Side-chain swaps in a minibinder against an acyl-CoA thioesterase

The target was an acyl-CoA thioesterase from Alphaproteobacteria, with the sequence: MFQHCDPAGIVFYPRYVEMFNAVVERWFEQGLELSFAELVMERGKGVPTAHLEVAFKAPSRLGEVLDLSLVVTKLGASSVTCAIEARCGDEMRIGGTVTLVHIDGARMKSEPWPGDLRTKIENYLI

The starting minibinder had the sequence: MSEDDVSARIDPSRVRAWEALLRTFGGRVDEDGRLSVDFAKAPSEELREEAFRMQMALQLEREAAQ

A model of the two together, with the target as the first chain:
Amino acid sequence: MFQHCDPAGIVFYPRYVEMFNAVVERWFEQGLELSFAELVMERGKGVPTAHLEVAFKAPSRLGEVLDLSLVVTKLGASSVTCAIEARCGDEMRIGGTVTLVHIDGARMKSEPWPGDLRTKIENYLI
Amino acid sequence: MSEDDVSARIDPSRVRAWEALLRTFGGRVDEDGRLSVDFAKAPSEELREEAFRMQMALQLEREAAQ
């Protein structure tokens, strides 16, 4: 049957994981000025998620508009950890962290951030 | 405020890809409403690389509509 409203919120949690992914993608494109497509197609690199943590603080209804924010909480040689919050108005609904790893696509191995990109990421470190 | 409305543009096929990744790595929400998945600590190197390849394919598929 149709799932027009999910009071448990938990049944649709992959949707919220994709929302976190989309926020990170937007951050790269607009904040770091390097789209995922450019990273993969032109540089031959990737930033897959190595570790993901999400806490569902309060139920969200299907179709609600959530305001997402992202800050960097840890920056390693080849990785970055972001804290992401999703709020409906002033109410925090979802909080979590995403750790990305910078990898070479041909080798599938981690590599250090290029210096110019690392400098831009540092602007978001708290 | 434009892109704080990310939920309005969620592609169902990307949600299904994440569902598959989460299922493979035992990612489910526990009794306290928490989810934790470590894709880097896969049972095998092959599975870790597959998870990373799937994610990178999604990164490429976000190629602009233009």

None of these binders was made or assayed, and all structures and binding effects are predictions.

The first trial changed binder Ser7 to Gly, Asp11 to Asn, Val37 to Gly and Glu49 to Ala. Ser7 had touched target Met19, Glu49 target Met108, and Val37 had hydrogen-bonded to target His51 and Leu52; Asp11 had no steady partner. The variant looked like a far worse binder in the prediction, with no reliable pose. Glycines may have loosened the first helix and second strand. The starting design remained the template, the best design so far.

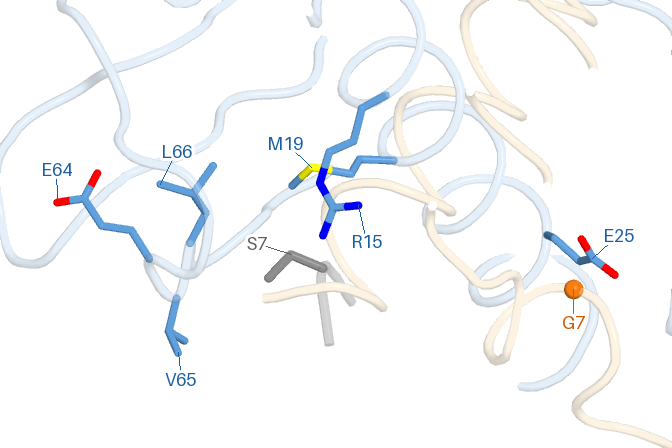
Ser7 to Gly, overlaid on the template's pose near target Arg15, Met19 and Leu66, with the old side chain gray, the new orange and target residues blue. Dashes in these pictures mark polar contacts in a single prediction; the text counts only contacts that most of the models share.

The second trial changed Arg14 to Lys, Gly27 to Gln, Val29 to Glu and Gly33 to Leu. Arg14 had formed salt bridges with target Glu18 and Glu25, Val29 had rested on target Ile10, Tyr13 and Phe56, and the glycines had made backbone hydrogen bonds to those aromatic residues. The swaps probably impaired binding greatly. No dependable pose emerged, perhaps because a charge met a nonpolar patch or larger residues strained the glycine positions.

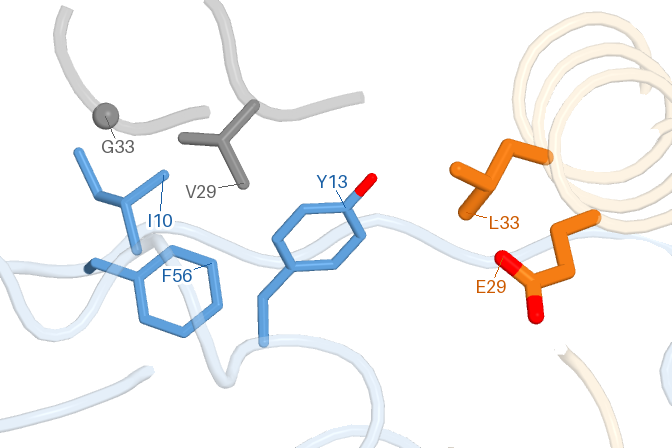
Gly33 to Leu and Val29 to Glu, overlaid on the template's pose beside target Ile10, Tyr13 and Phe56.

The third trial changed Arg34 to Lys and Leu35 to Lys. Arg34 had touched target Ala55 near Lys57, while Leu35 had packed against target Tyr13 and Val54. The outcome was a binder predicted to be far looser than the template, and it could not be placed reliably. Burying a charge in the leucine's nonpolar site was a plausible cause.

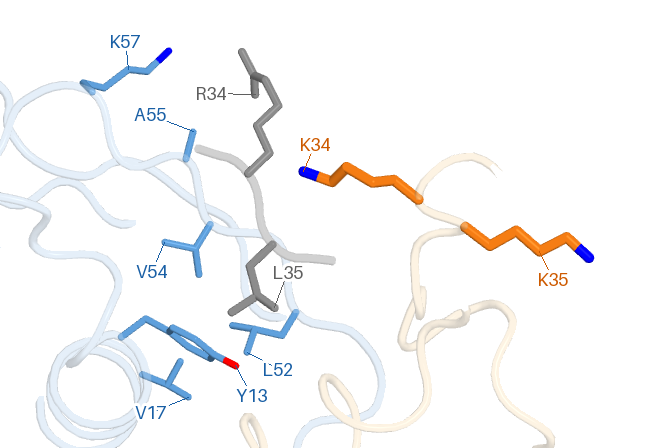
Leu35 to Lys and Arg34 to Lys, overlaid on the template's pose near target Tyr13, Val54, Ala55 and Lys57.

The fourth trial changed Glu3 to Arg, Asp5 to Arg, Arg14 to Glu and Val37 to Ile. The first two had only grazed the target, whereas Arg14 had paired with its glutamates and Val37 with its strand. Predicted binding after these swaps was much weaker. The pose shifted, Arg5 reached target Asp67, and Ile37 kept the backbone bonds. Glu14 lay against target Pro14 and Arg15, possibly repelled by the glutamates.

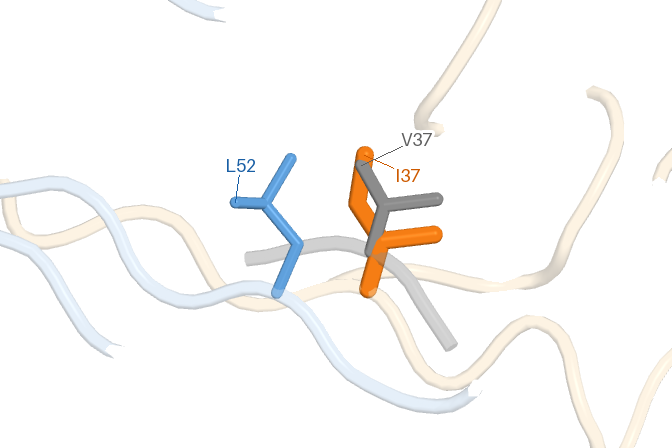
Val37 to Ile beside target Leu52.

The fifth trial changed Asp4 to Lys and Phe39 to Thr. Asp4 had brushed target Arg26; Phe39, in a loop, had covered target Thr49 and Ala50 and bonded to the latter's backbone. In terms of predicted binding, the variant was severely impaired and had no trustworthy pose. Threonine may have been too small to replace the ring's packing.

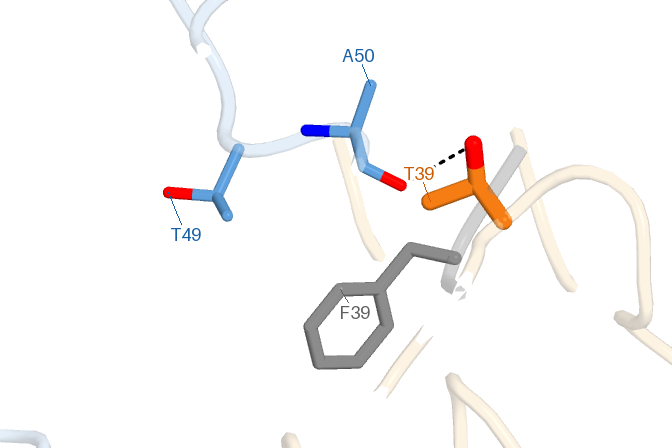
Phe39 to Thr beside target Thr49 and Ala50.

The sixth trial changed Leu22 to Phe and Arg53 to Met. Leu22, in the second helix, had contacted target Tyr13, Pro14 and Val17, and Arg53, in the third, target Met108. The modelled variant looked like a far worse binder. Met53 kept its partner, but Phe22 exchanged target Tyr13 for Leu52, and binder Leu35 lost its packing on target Val54. The ring may have crowded this shared patch.

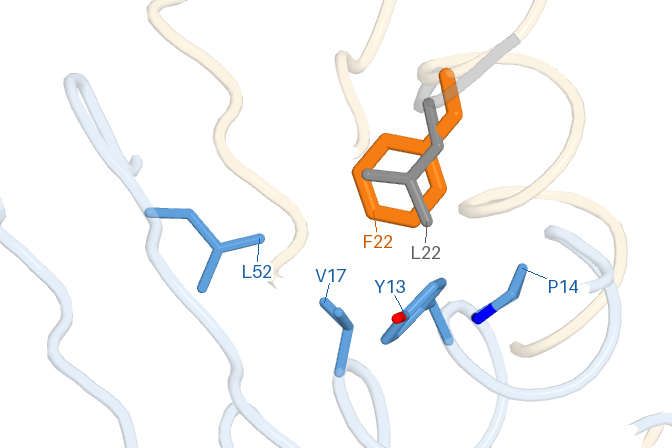
Leu22 to Phe among target Tyr13, Pro14, Val17 and Leu52.

The seventh trial changed Glu3 to Asp, Arg14 to Glu, Gly27 to Leu and Phe39 to Leu. Their respective target partners had been Arg26 (faintly), Glu18 and Glu25, Tyr13, and Thr49 and Ala50. The combination probably impaired binding severely. No convincing pose was found, so charge repulsion at position 14 was only one possible explanation.

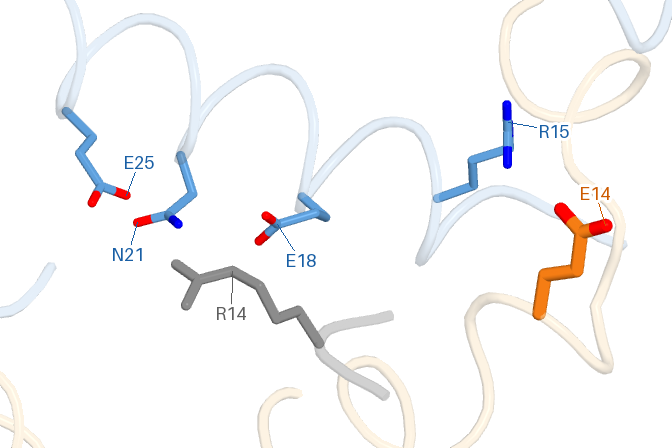
Arg14 to Glu, overlaid on the template's pose near target Glu18 and Glu25.

The eighth trial changed Asp4 to Arg, Ile10 to Asp, Glu19 to Trp and Ser36 to Trp. Binder Ile10 had rested on target Arg15, Glu18 and Met19, and Glu19 on target Pro14; the others had made glancing contacts. The resulting binder was predicted to be looser than the template. Arg4 and Asp10 formed salt bridges with target Asp67 and Arg15, respectively, and both tryptophans added packing. These gains may not have repaid the loss of isoleucine's nonpolar contacts.

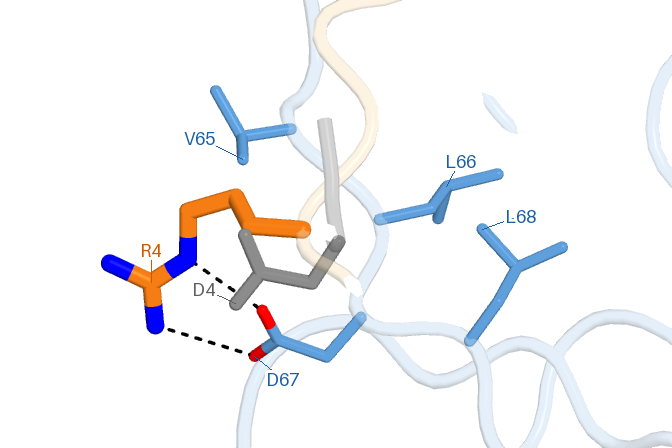
Asp4 to Arg near target Val65 and Asp67.

The ninth trial changed Ser7 to Gln, Arg14 to Lys, Val15 to Lys and Val37 to Phe. On the target, Ser7 had met Met19, Arg14 the glutamates, Val15 the patch of Pro14, Arg15 and Glu18, and Val37 the strand. Computed binding afterwards was much weaker. Phe37 added packing on target Leu52, but Gln7 made only faint contact and Lys14 formed no salt bridge. Lysine may have lacked arginine's reach.

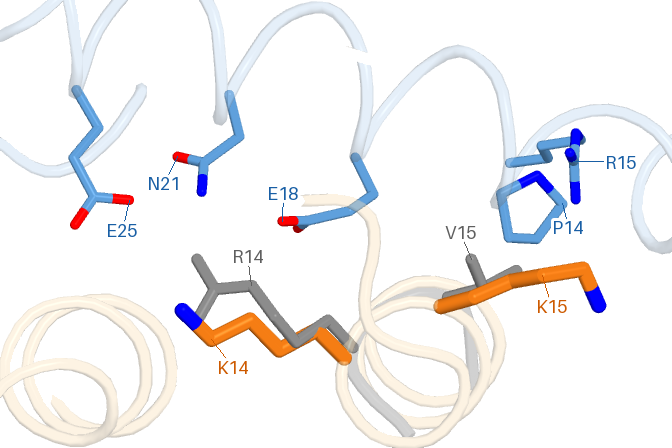
Val15 to Lys and Arg14 to Lys near target Pro14, Arg15, Glu18 and Glu25.

The tenth trial changed Arg34 to Val and Glu63 to Ala. Arg34 had lain on target Ala55, close to the positive Lys57, and Glu63 had skimmed target Ala37. In predicted binding the variant was improved, and it became the template. Val34 kept the Ala55 contact without the charge, while Ala63 settled against target Phe36 and Ala37. Reduced repulsion, valine's preference for strands or closer helix packing could each have contributed.

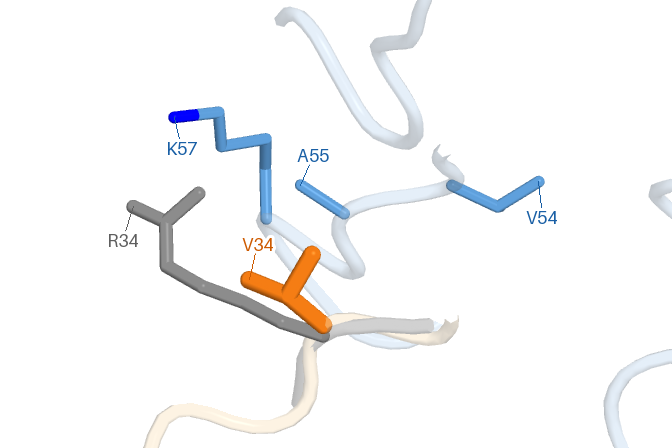
Arg34 to Val beside target Val54, Ala55 and Lys57.

The eleventh trial changed Ser2 to Asn, Glu3 to Ala, Ser7 to Leu and Ser13 to Glu. Glu3 had grazed target Asp67 and Leu68, and Ser7 target Leu66; the others had no stable contacts. The variant looked like a better binder in the prediction, and all four swaps were carried forward. Leu7 packed against target Arg15, Tyr16 and Met19, while binder Ala3 and Met1 made backbone hydrogen bonds with target Leu66 and Leu68, respectively. Asn2 and Glu13 made little or no contact, suggesting that the nonpolar swaps helped seat the amino terminus.

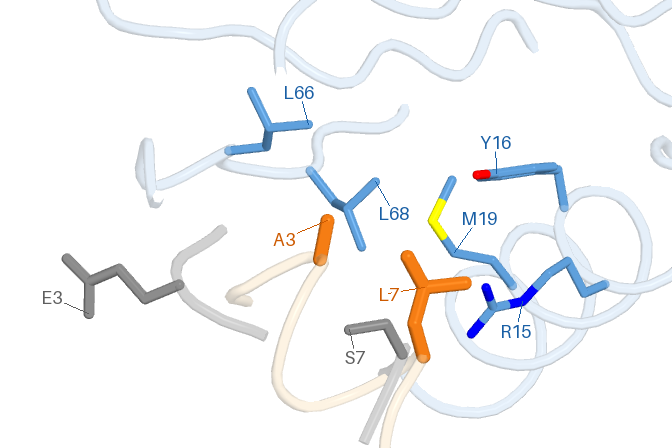
Glu3 to Ala and Ser7 to Leu near target Tyr16, Met19, Leu66 and Leu68, with the old binder overlaid on the new pose.

The twelfth trial changed Arg14 to Asp, Asp38 to Leu, Phe39 to Gln and Ala40 to Gly. Arg14 had paired with target Glu18, Asp38 had brushed target Ala50 and His51, and the other two had bonded to the Ala50 backbone. These swaps probably impaired binding greatly, and no reliable pose emerged. An acid facing Glu18 and a more flexible loop were both plausible causes.

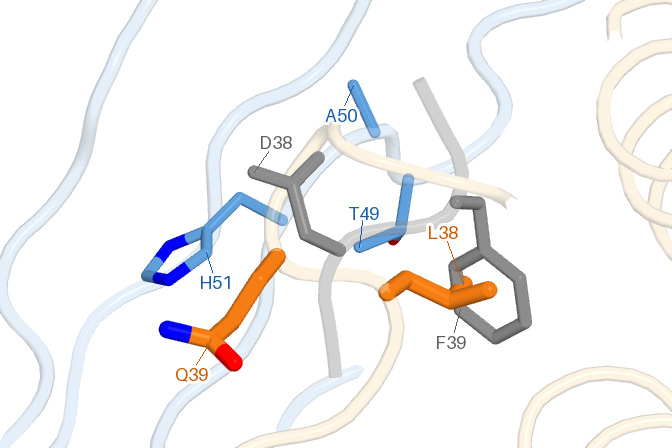
Phe39 to Gln and Asp38 to Leu, overlaid on the template's pose beside target Thr49, Ala50 and His51.

The thirteenth trial changed Leu35 to Trp and Phe52 to Asn. Leu35 had contacted target Tyr13 and Val54, and Phe52 target Pro48, Ala50 and Ile103. The outcome was a binder expected to be far looser. Trp35 reached target Ala8 and Val17, but binder Val29 lost its packing, and Asn52 retained only Pro48. One nonpolar site seemed overfilled and the other underfilled.

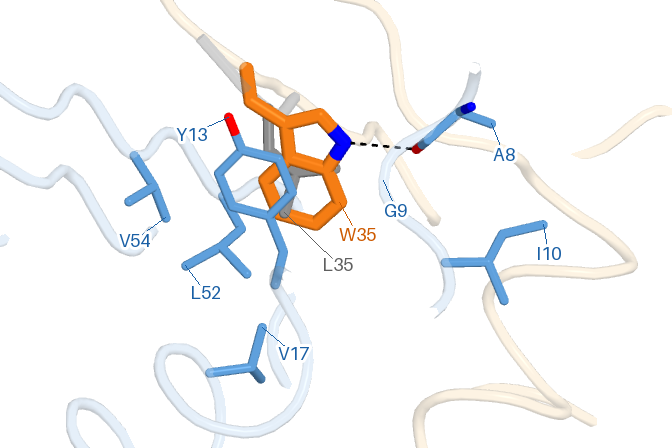
Leu35 to Trp among target Ala8, Tyr13, Val17 and Val54.

The fourteenth trial changed Arg23 to Lys, Asp38 to Glu, Arg53 to Ala and Gln55 to Asn. On the target, Arg23 had paired with Asp6, Asp38 had grazed His51, Arg53 had touched Met108, and Gln55 had engaged Pro48 and Thr49. Predicted binding after the swaps was much weaker. Glu38 gained a hydrogen bond to His51 and Asn55 kept its partners, so the lost Asp6 salt bridge and reduced Met108 packing may have mattered.

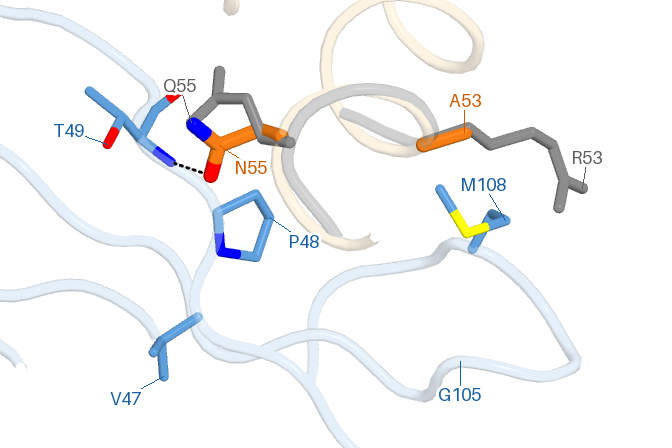
Gln55 to Asn and Arg53 to Ala near target Pro48, Thr49 and Met108.

The fifteenth trial changed Asn2 to Leu and Val6 to Phe. Asn2 had skimmed the target around Leu66, and Val6 had rested on target Met19 and Leu68. In modelled binding, the variant was impaired. Leu2 found no steady partner, Phe6 kept only Met19, and binder Met1 lost its backbone bond to Leu68. The bulky ring may have lifted the amino terminus away.

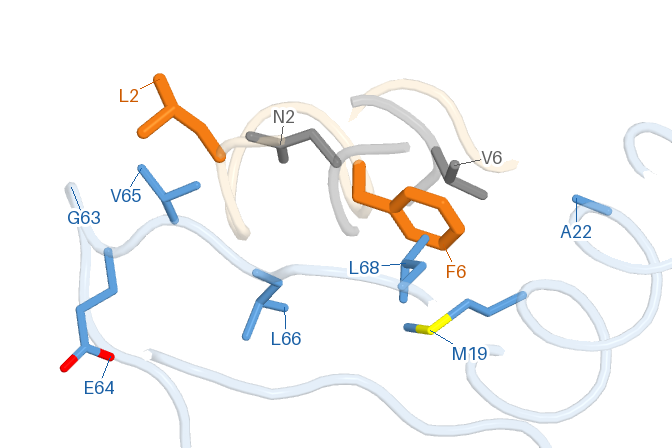
Val6 to Phe and Asn2 to Leu near target Met19, Leu66 and Leu68.

The sixteenth trial changed Arg23 to Asn, Asp38 to Leu, Phe39 to Trp and Phe52 to Trp. Arg23 had engaged target Asp6 and Ile10, Asp38 had brushed target His51, and both phenylalanines had met target Ala50. The computed variant looked like a far worse binder. Leu38 and the tryptophans added contacts, but the Asp6 salt bridge disappeared and binder Met56 left target Pro48. Lost charge pairing and crowding may have outweighed the additions.

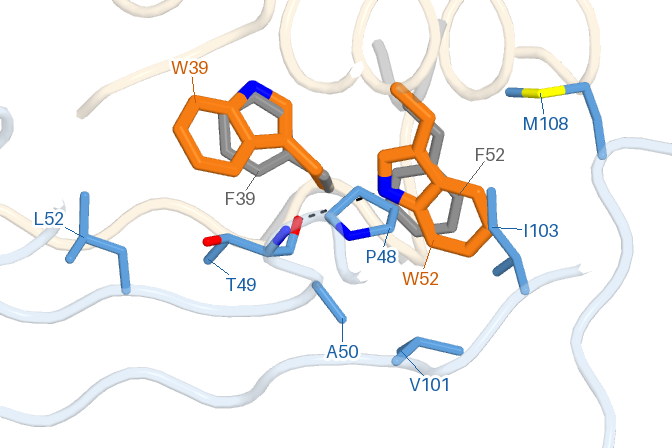
Phe52 to Trp and Phe39 to Trp near target Pro48, Ala50, Leu52 and Ile103.

The seventeenth trial changed Gln55 to Asn and Gln59 to Ser. These third-helix residues had hydrogen-bonded to the target backbone at Thr49 and Val47, respectively. The pair of swaps probably impaired binding. Asn55 kept its bond, but Ser59 touched only target Phe36, and binder Phe52 and Met56 lost some packing. Serine was presumably too short to reach Val47.

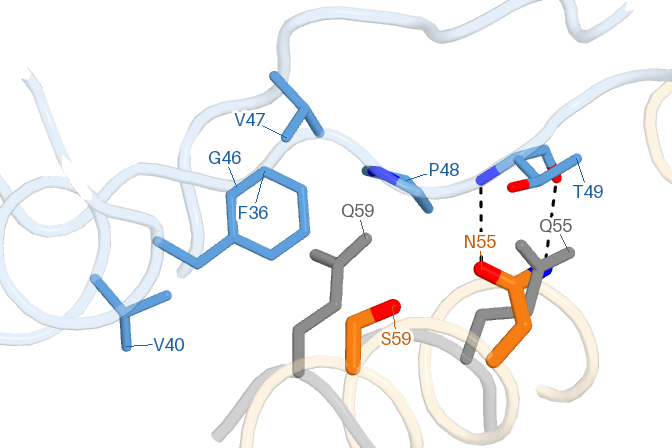
Gln59 to Ser and Gln55 to Asn near target Phe36, Val47 and Thr49.

The best design was that of the eleventh trial, predicted to bind far better than the start and modelled with a confident interface. It carried Ser2 to Asn, Glu3 to Ala, Ser7 to Leu, Ser13 to Glu, Arg34 to Val and Glu63 to Ala.

Its sequence was: MNADDVLARIDPERVRAWEALLRTFGGRVDEDGVLSVDFAKAPSEELREEAFRMQMALQLERAAAQ

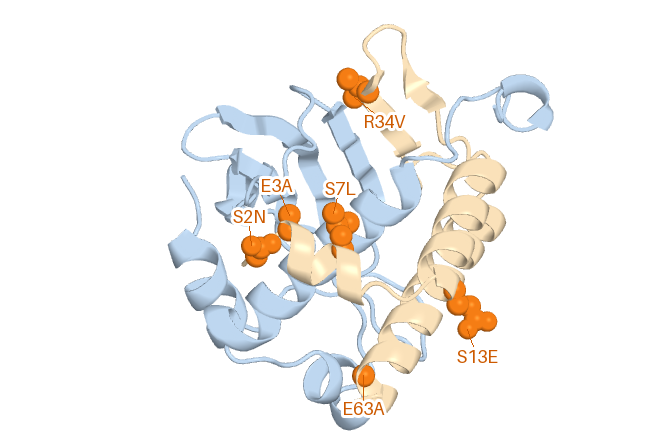
The whole final complex, with the target pale blue, the binder pale orange and side chains that differ from the start as orange spheres.

Because every trial combined swaps, the preferences of single positions remained inferences. The predictions favored a binder whose Leu35, Val37, Phe39 and Ala40 paired with the target backbone at Val54, Leu52 and Ala50. Moderately sized nonpolar residues at binder positions 22, 29 and 35 covered the patch around target Tyr13, while Phe52 and Met56 covered target Pro48 and Ile103. Long polar side chains completed the interface, with arginines at 14 and 23 facing target Glu18 and Asp6, and glutamines at 55 and 59 reaching the target backbone.

The predictions also favored an uncharged residue at binder position 34, alanines at 3 and 63, and aliphatic side chains at 6, 7 and 10 around target Met19. They disfavored designs that put charges in nonpolar sites, acids at position 14, larger aromatic rings in already filled sites, or shorter side chains where packing or hydrogen bonding depended on reach.